# Side-chain changes in a minibinder designed against calsequestrin-1

The starting design was a 78-residue, three-helix minibinder directed at rabbit calsequestrin-1. All structures and binding effects described here were computed, and none was measured.

Target sequence: EEGLDFPEYDGVDRVINVNAKNYKNVFKKYEVLALLYHEPPEDDKASQRQFEMEELILELAAQVLEDKGVGFGLVDSEKDAAVAKKLGLTEEDSIYVFKEDEVIEYDGEFSADTLVEFLLDVLEDPVELIEGERELQAFENIEDEIKLIGYFKNKDSEHYKAFKEAAEEFHPYIPFFATFDSKVAKKLTLKLNEIDFYEAFMEEPVTIPDKPNSEEEIVNFVEEHRRSTLRKLKPESMYETWEDDMDGIHIVAFAEEADPDGYEFLEILKSVAQDNTDNPDLSIIWIDPDDFPLLVPYWEKTFDIDLSAPQIGVVNVTDADSVWMEMDDEEDLPSAEELEDWLEDVLEGEINTEDDDDEDDDDDDDD

Starting binder sequence: RRSRSDEIREALIELLEELIEKLNPESRRQRKLIRRLRKLLDDLESGEDDDGPLSGKEVFVVIFAAMAADKEIIRSRR

Folding the sequences together gives this model.
């Protein structure tokens, strides 16, 4: 919060207490409105101090963004419950960002500089234009997240406008790029009105079929393909969306990126994912144990595995059991081919968590 | 003897109780996690005599919430 170019708070009260009398006017006044939906602080000194710090963070962010058309407000979950209901605010102690007809829940750290960076991203155009080599290099440097790029005639193209409207649905979490330059398009092997979708960790894209694409087609394609063949599990972005997506077979890989064996195993995982990106049934969840040290003992005990070395296994959602790939003691790491063979057996059901379901009890076999 | 599902349920309850205890209720981000973990803990405890075993979906939901808590606890220690 200090030691940077962030200014000192000037003491001007900019954060608005949003209530039933004023919320319509507040929404009209600002292009972007960030609302903290908060519990009323308790009467104790610690709770009051914490709330005062939260207010200060919002006041400082409001000061920095004053000339950008961004407003900041507070909605009390008890006092202003009716307004919260009308605005769709459901999670207490959450910041909701309103832009035009969109509502975005802020999922970053509650600090002035992180909040300001996020809001500046929200204010940016949802599509980044690639006009030359510098922007092309920046696009190519994005490796660990989904990205899209399209080639269009110009900014007035109805197909570019559809692309931009689709980008607004995912902004700022999924980056969309566009070019109007035929030289850039040639380097990317893009034909006019084509849109390429890059999955995380992939060098080769998938072209959205049936060009030119409508907004709805682009949005549907992104929604259908955002479950990458290999993805790193990040709790802050995946927790609430995963409740519905965790049915079926779950393939989990533990690899500590900072460890040489973990890094090597991760490179094997990436290679296998790249060769199998056209299999919609395959999605490998990579967990770095260094990110979650308090869970390591739980995983080791529950799964009967040793996380000092890379591991890959499957968890059966029906009985909460798991089966882990056996590693050669002499080498410790599988080849890409060995891993592909194992994955195929998992997806075909030959490797599963069921102990006795395929064979019946021993009594049937004995006589 | 206890089923594998009962053993996992008890381990998850213990994990959630430990994480809730380590989370800082004076932190706004951590209060949000405390509320989520307590709801999951209530669900686990109320379901001990439910029909059928604990599903893998239920296990993963709890684990993902625990991972979020772990990350916040570790980040805040410094």
């Amino acid at each position: 919060e200090e030691g940077l170019d962030f200014p000192e708070y000037d003491g001007v009260d900019r954060v608005i207490n949003v209530n039933a009398k004023n919320y319509k006017n507040v929404f009209k006044k600002y292009e972007v409105l960030a609302l903290l939906y908060h519990e009323p602080p308790e009467d104790d000194k610690a709770s009051q101090r914490q709330f005062e710090m939260e207010e200060l963070i919002l006041e400082l962010a409001a000061q920095v963004l004053e000339d950008k058309g961004v407003g900041f407000g507070l909605v009390d979950s008890e006092k202003d419950a009716a307004v919260a209901k009308k605005l769709g605010l459901t999670e207490e102690d959450s910041i909701y960002v309103f832009k035009e007809d969109e509502v975005i829940e802020y999922d970053g750290e509650f600090s002035a500089d992180t909040l300001v960076e996020f809001l500046l991203d929200v204010l940016e155009d949802p599509v980044e234009l690639i006009e030359g080599e510098r922007e092309l290099q920046a696009f190519e440097n994005i490796e660990d997240e989904i990205k899209l790029i399209g080639y269009f005639k110009n900014k007035d193209s109805e197909h570019y406008k559809a692309f931009k409207e689709a980008a607004e649905e995912f902004h700022p979490y999924i980056p969309f790029f566009a070019t109007f330059d035929s030289k850039v398009a040639k380097k990317l092997t893009l034909k006019l009105n084509e849109i390429d979708f890059y999955e995380a960790f992939m060098e080769e894209p998938v072209t959205i079929p049936d060009k030119p694409n409508s907004e709805e087609e682009i949005v549907n394609f992104v929604e259908e393909h955002r479950r990458s063949t290999l993805r790193k599990l990040k709790p802050e972005s995946m927790y609430e969306t995963w409740e519905d997506d965790m049915d079926g077979i779950h393939i989990v890989a533990f690899a500590e990126e900072a460890d040489p064996d973990g890094y090597e195993f991760l490179e094997i995982l990436k290679s296998v994912a790249q060769d199998n990106t056209d299999n919609p049934d395959l999605s490998i969840i990579w967990i770095d144990p260094d990110d979650f040290p308090l869970l390591v003992p739980y995983w080791e005990k529950t799964f009967d595995i040793d996380l000092s070395a890379p591991q890959i296994g499957v968890v059966n959602v029906t009985d909460a059991d798991s089966v882990w790939m056996e590693m050669d003691d002499e080498e410790d790491l599988p080849s890409a081919e060995e891993l592909e063979d194992w994955l195929e057996d998992v997806l075909e059901g030959e490797i599963n968590t069921e102990d006795d379901d395929d064979e019946d009890d021993d009594d049937d076999d004995d006589d | 003897r206890r089923s594998r599902s009962d053993e996992i349920r008890e381990a998850l309850i213990e994990l959630l109780e430990e994480l809730i205890e380590k989370l800082n209720p004076e932190s706004r981000r951590q209060r949000k996690l405390i509320r989520r973990l307590r709801k999951l803990l209530d669900d686990l405890e109320s379901g001990e005599d439910d029909d059928g075993p604990l599903s893998g979906k239920e296990v993963f939901v709890v684990i993902f919430a625990a991972m979020a808590a772990d990350k916040e606890i570790i980040r805040s220690r410094r």

Helices 1 and 3 lay against a largely hydrophobic target surface that included Phe292, Leu294, Leu295, Tyr298 and Trp299. Helix 2 presented arginines and a lysine to the target's acidic Glu39, Glu54, Asp93 and Glu105. This design was the first template, the best design so far, against which new mutations were compared.

## Helix 3 and the hydrophobic surface

Round 1 changed arginine 4 to lysine, isoleucine 63 to phenylalanine and phenylalanine 64 to glycine, and predicted engagement of the target intensified. In helix 3, Ile63 had rested on target Tyr298, whereas Phe63 reached Trp299, Thr302 and Phe303. Gly64 gave up packing on target Tyr239 and Trp242, and in helix 1, Lys4 lost the salt bridge to target Asp321. Binder Glu18 gained a hydrogen bond to target Tyr298. The new aromatic packing may have outweighed the losses, although no mutation was tested alone. This variant became the template.

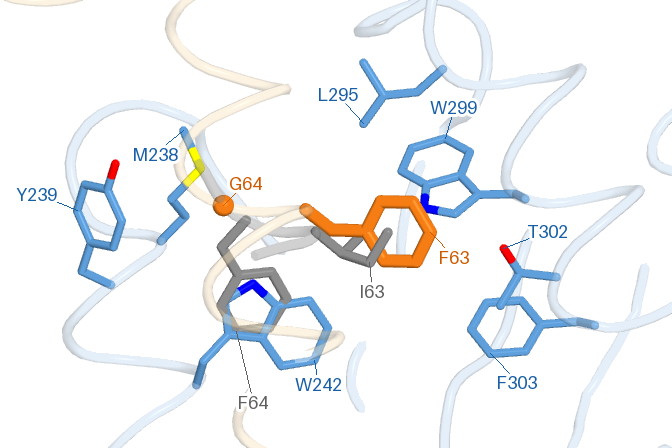
Isoleucine 63 to phenylalanine and phenylalanine 64 to glycine near target Tyr239, Trp299 and Phe303, with old side chains gray, new ones orange and target residues blue. Here and below, any dashes link polar atoms that lie close in one sampled model; some don't hold up in repeat predictions, and the text doesn't count them.

In round 2, phenylalanine 60 to leucine with glycine 64 to proline seemed highly unfavorable to predicted binding. The variant could not be placed reliably on the target. Phe60 had packed against target Trp242, His250 and Val315, a site leucine might underfill, while proline could have distorted helix 3.

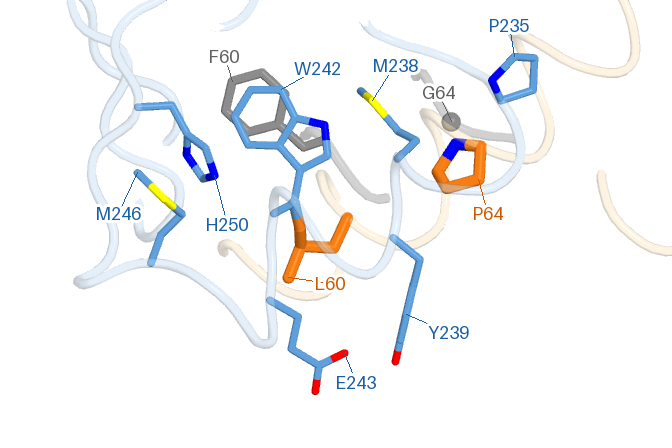
Phenylalanine 60 to leucine and glycine 64 to proline, with target Tyr239, Trp242 and His250.

Round 3 combined valine 61 to isoleucine, alanine 65 to leucine and isoleucine 73 to valine, which greatly hindered modelled binding. No dependable complex emerged. Val61 had grazed target Tyr239 and the Ala65 backbone had hydrogen-bonded to it, so larger side chains may have crowded that ring. Valine would also shorten the reach from position 73 to target Leu294.

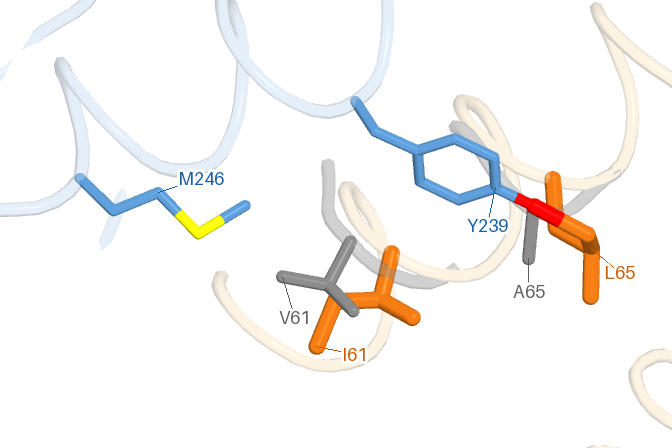
Valine 61 to isoleucine and alanine 65 to leucine, with target Tyr239 and Met246.

Given leucine 12 to methionine, serine 55 to asparagine and phenylalanine 63 to arginine in round 4, the binder was predicted to bind far less readily. Its position became uncertain. Leu12 and the loop residue Ser55 had made only glancing contacts, making Arg63 the likeliest cause: it put a charge where a ring had met target Trp299 and Phe303.

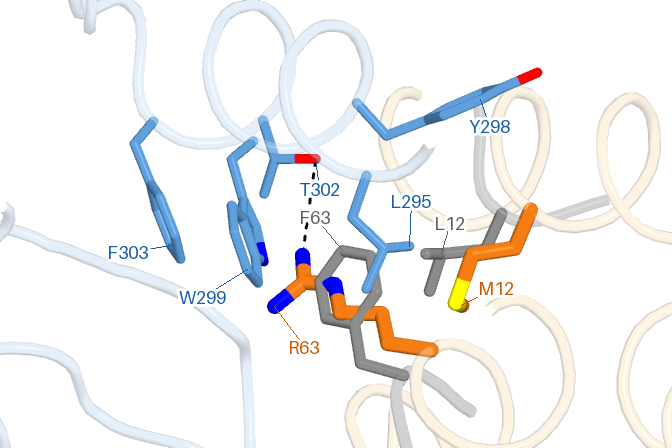
Phenylalanine 63 to arginine and leucine 12 to methionine, with target Tyr298, Trp299 and Phe303.

Round 5 introduced lysine 4 to tryptophan, glycine 56 to lysine and methionine 67 to isoleucine, and computed engagement waned sharply. No binding mode was well supported. Lys4 had been peripheral, but Gly56 had formed a backbone hydrogen bond with target Val317, an approach a long side chain might obstruct. Flexible Met67 had nestled among target Leu233, Phe292, Leu295 and Trp299, where branched isoleucine may have fitted poorly.

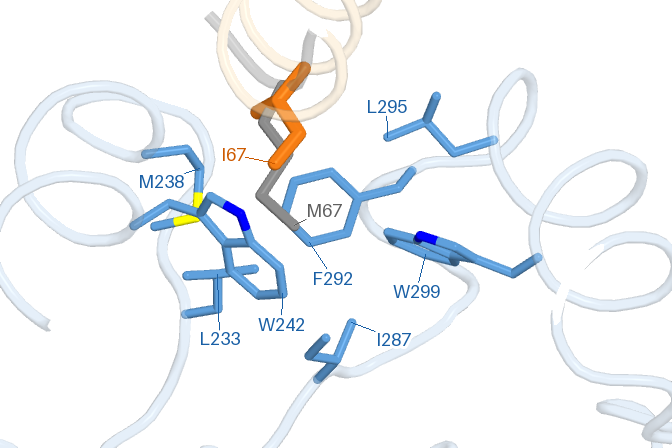
Methionine 67 to isoleucine, with target Leu233, Phe292, Leu295 and Trp299.

## The end of helix 3 and its neighbors

In round 6, isoleucine 8 to proline, lysine 71 to glutamate and arginine 75 to leucine appeared very unfavorable to modelled binding. The placement was again unreliable. Proline could have disrupted helix 1 where Ile8 had met target Thr302. Lys71 had packed on target Pro235, so glutamate would sit near acidic Glu236, and leucine could not keep the salt bridge from Arg75 to target Glu109.

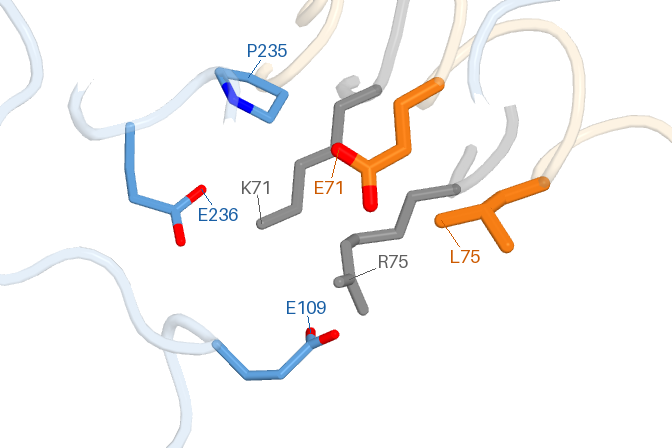
Lysine 71 to glutamate and arginine 75 to leucine, with target Glu109, Pro235 and Glu236.

Round 7 paired alanine 11 to threonine with aspartate 70 to asparagine, which helped predicted binding. Ala11 had only brushed the target, whereas Thr11 packed on its Tyr298 and Lys301. Asn70 kept the aspartate's packing on target Phe292, Leu294 and Leu295, but hydrogen-bonded to the backbone of Asp291 and Leu294 instead of Leu294 and Leu295. A neutral amide, able to donate as well as accept hydrogen bonds, plausibly suited this acidic target. Both mutations entered the template, their separate contributions unknown.

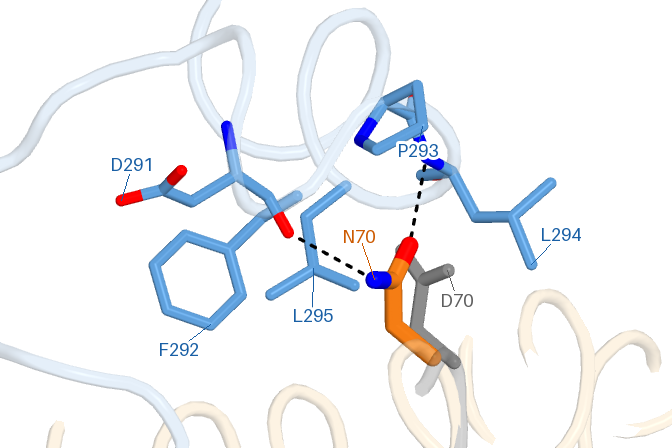
Aspartate 70 to asparagine, with target Asp291, Phe292, Leu294 and Leu295.

With arginine 36 to methionine and asparagine 70 to arginine in round 8, the binder was expected to bind much less readily. No credible arrangement was found. Arg36 of helix 2 had packed on target Tyr239, and methionine removed its charge. Arginine may have been too long for the backbone site that had accommodated both aspartate and asparagine at position 70.

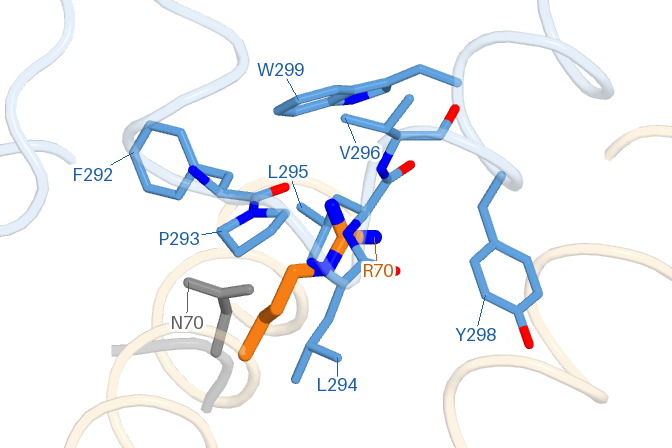
Asparagine 70 to arginine laid onto the template's pose, with target Phe292, Leu294 and Leu295.

## Helices 1 and 2 and nearby positions

Round 9 changed leucine 15 to isoleucine, glutamate 18 to alanine and lysine 32 to arginine, and predicted engagement fell steeply. Ile15 kept its packing on target Tyr298 and added Leu295, but Ala18 lost the hydrogen bond to Tyr298. Lys32 had hydrogen-bonded to target Ser94 and formed a salt bridge with Glu105; Arg32 merely packed on Asp93. Binder Phe63, Asn70 and Ile74 also lost some packing. The missing polar bonds probably mattered, suggesting that preserving charge need not preserve geometry.

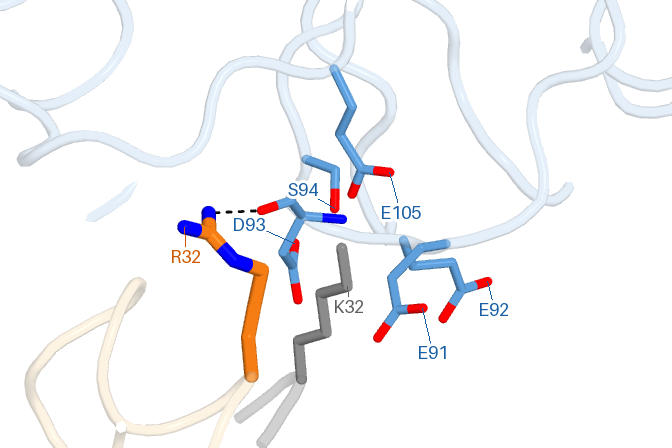
Lysine 32 to arginine, with target Asp93, Ser94 and Glu105.

In round 10, arginine 36 to tyrosine, phenylalanine 63 to arginine and alanine 65 to methionine seemed strongly unfavorable to computed binding. The complex could not be modelled with confidence. Arg63 again replaced a ring that had packed among target aromatics, while Tyr36 and Met65 altered positions adjoining target Tyr239. Any of these could have contributed.

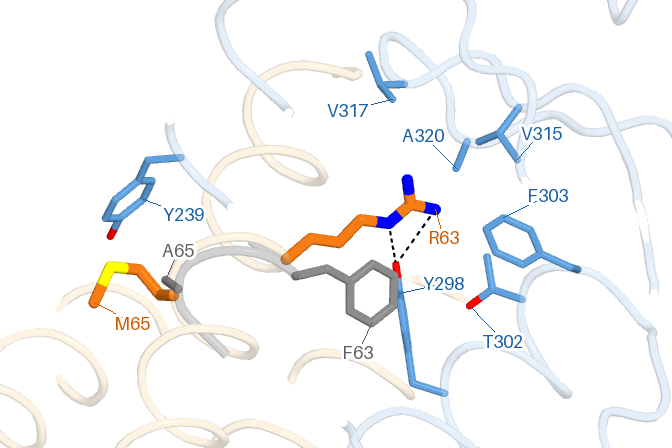
Phenylalanine 63 to arginine and alanine 65 to methionine, with target Tyr239, Tyr298 and Phe303.

Round 11 combined leucine 12 to aspartate, glutamate 18 to asparagine and lysine 57 to valine, which severely hindered predicted binding. The binder had no convincing placement. Leu12 had scarcely met the target, so aspartate may instead have destabilized the binder's fold. Shorter Asn18 might not have reached target Tyr298, and Val57 replaced a long, basic side chain that had rested on target Met246.

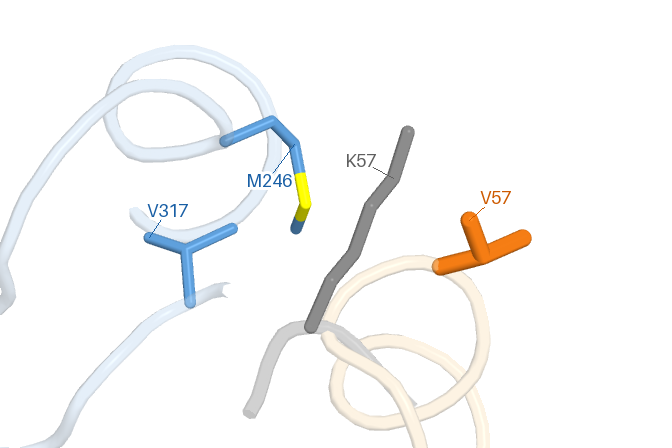
Lysine 57 to valine laid onto the template's pose, with target Met246 and Val317.

## The loops and adjoining helix ends

Carrying glutamate 26 to arginine, arginine 29 to leucine and lysine 57 to arginine in round 12, the binder was predicted to bind more readily. Loop residue Glu26 had only skimmed target Gln50; Arg26 formed a salt bridge with Asp44, hydrogen-bonded to Ser47 and packed on Ala46. Arg57 traded packing on target Met246 for a salt bridge with Asp247, plus packing and a backbone hydrogen bond with Val317. Leu29 lost the hydrogen bond to target Gly108 and the packing on Glu109. The new charge pairs probably outweighed that loss, and all three mutations joined the template.

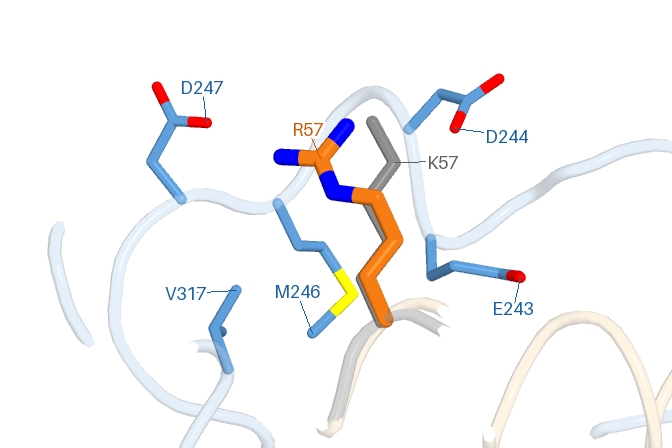
Lysine 57 to arginine, with target Met246, Asp247 and Val317.

Round 13 introduced leucine 33 to tyrosine, aspartate 43 to glutamate and serine 55 to threonine, and modelled engagement persisted essentially unchanged. Positions 33 and 43 of helix 2 had no stable target contact before or after. Ser55 had packed on target Thr318, which Thr55 only grazed. Elsewhere, binder Arg57 gained a salt bridge to target Asp245 while Arg26 and Arg28 lost contacts, perhaps cancelling out. The template was retained.

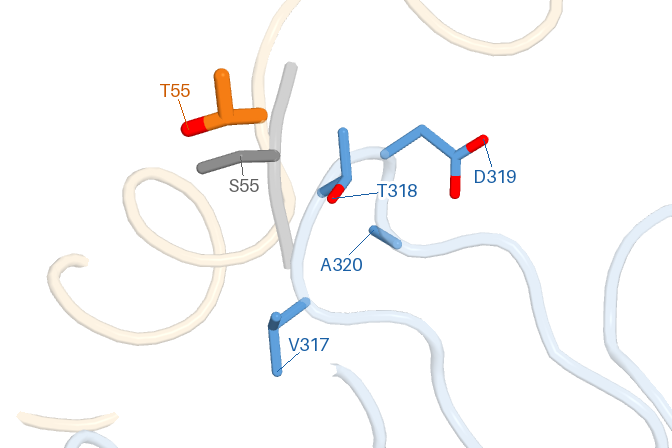
Serine 55 to threonine, with target Val317, Thr318 and Asp319.

## The complete interface

The best design was the round 12 variant, which also carried the mutations of rounds 1 and 7. Its interface was modelled with confidence, and its predicted binding far exceeded that of the starting design.

Final binder sequence: RRSKSDEIRETLIELLEELIEKLNPRSRLQRKLIRRLRKLLDDLESGEDDDGPLSGREVFVVFGAAMAANKEIIRSRR

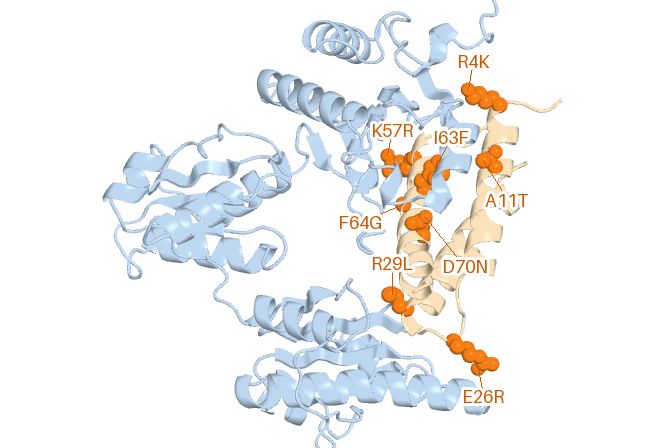
The final complex, with the target pale blue, the binder pale orange and side chains that differ from the start as orange spheres.

Although mutations were only tested in groups, the predictions favored a hydrophobic helix 3 face: aromatic Phe60 against target Trp242, Phe63 against Trp299 and Phe303, and flexible Met67 beside Phe292. They favored small residues at binder positions 56, 64 and 65, a compact amide at 70 for the target backbone, and Thr11 and Glu18 beside target Tyr298. Basic side chains met the target's acids, with Arg26 at Asp44, Arg57 at Asp247, Lys32 at Glu105, and Arg28, Arg31, Arg35 and Arg36 along the acidic patch facing helix 2.

The predictions disfavored variants with proline within a helix, arginine at 63 or 70, added bulk at 56 or 65, a shortened side chain at 18, or loss of positive charge at 36, 57, 71 or 75.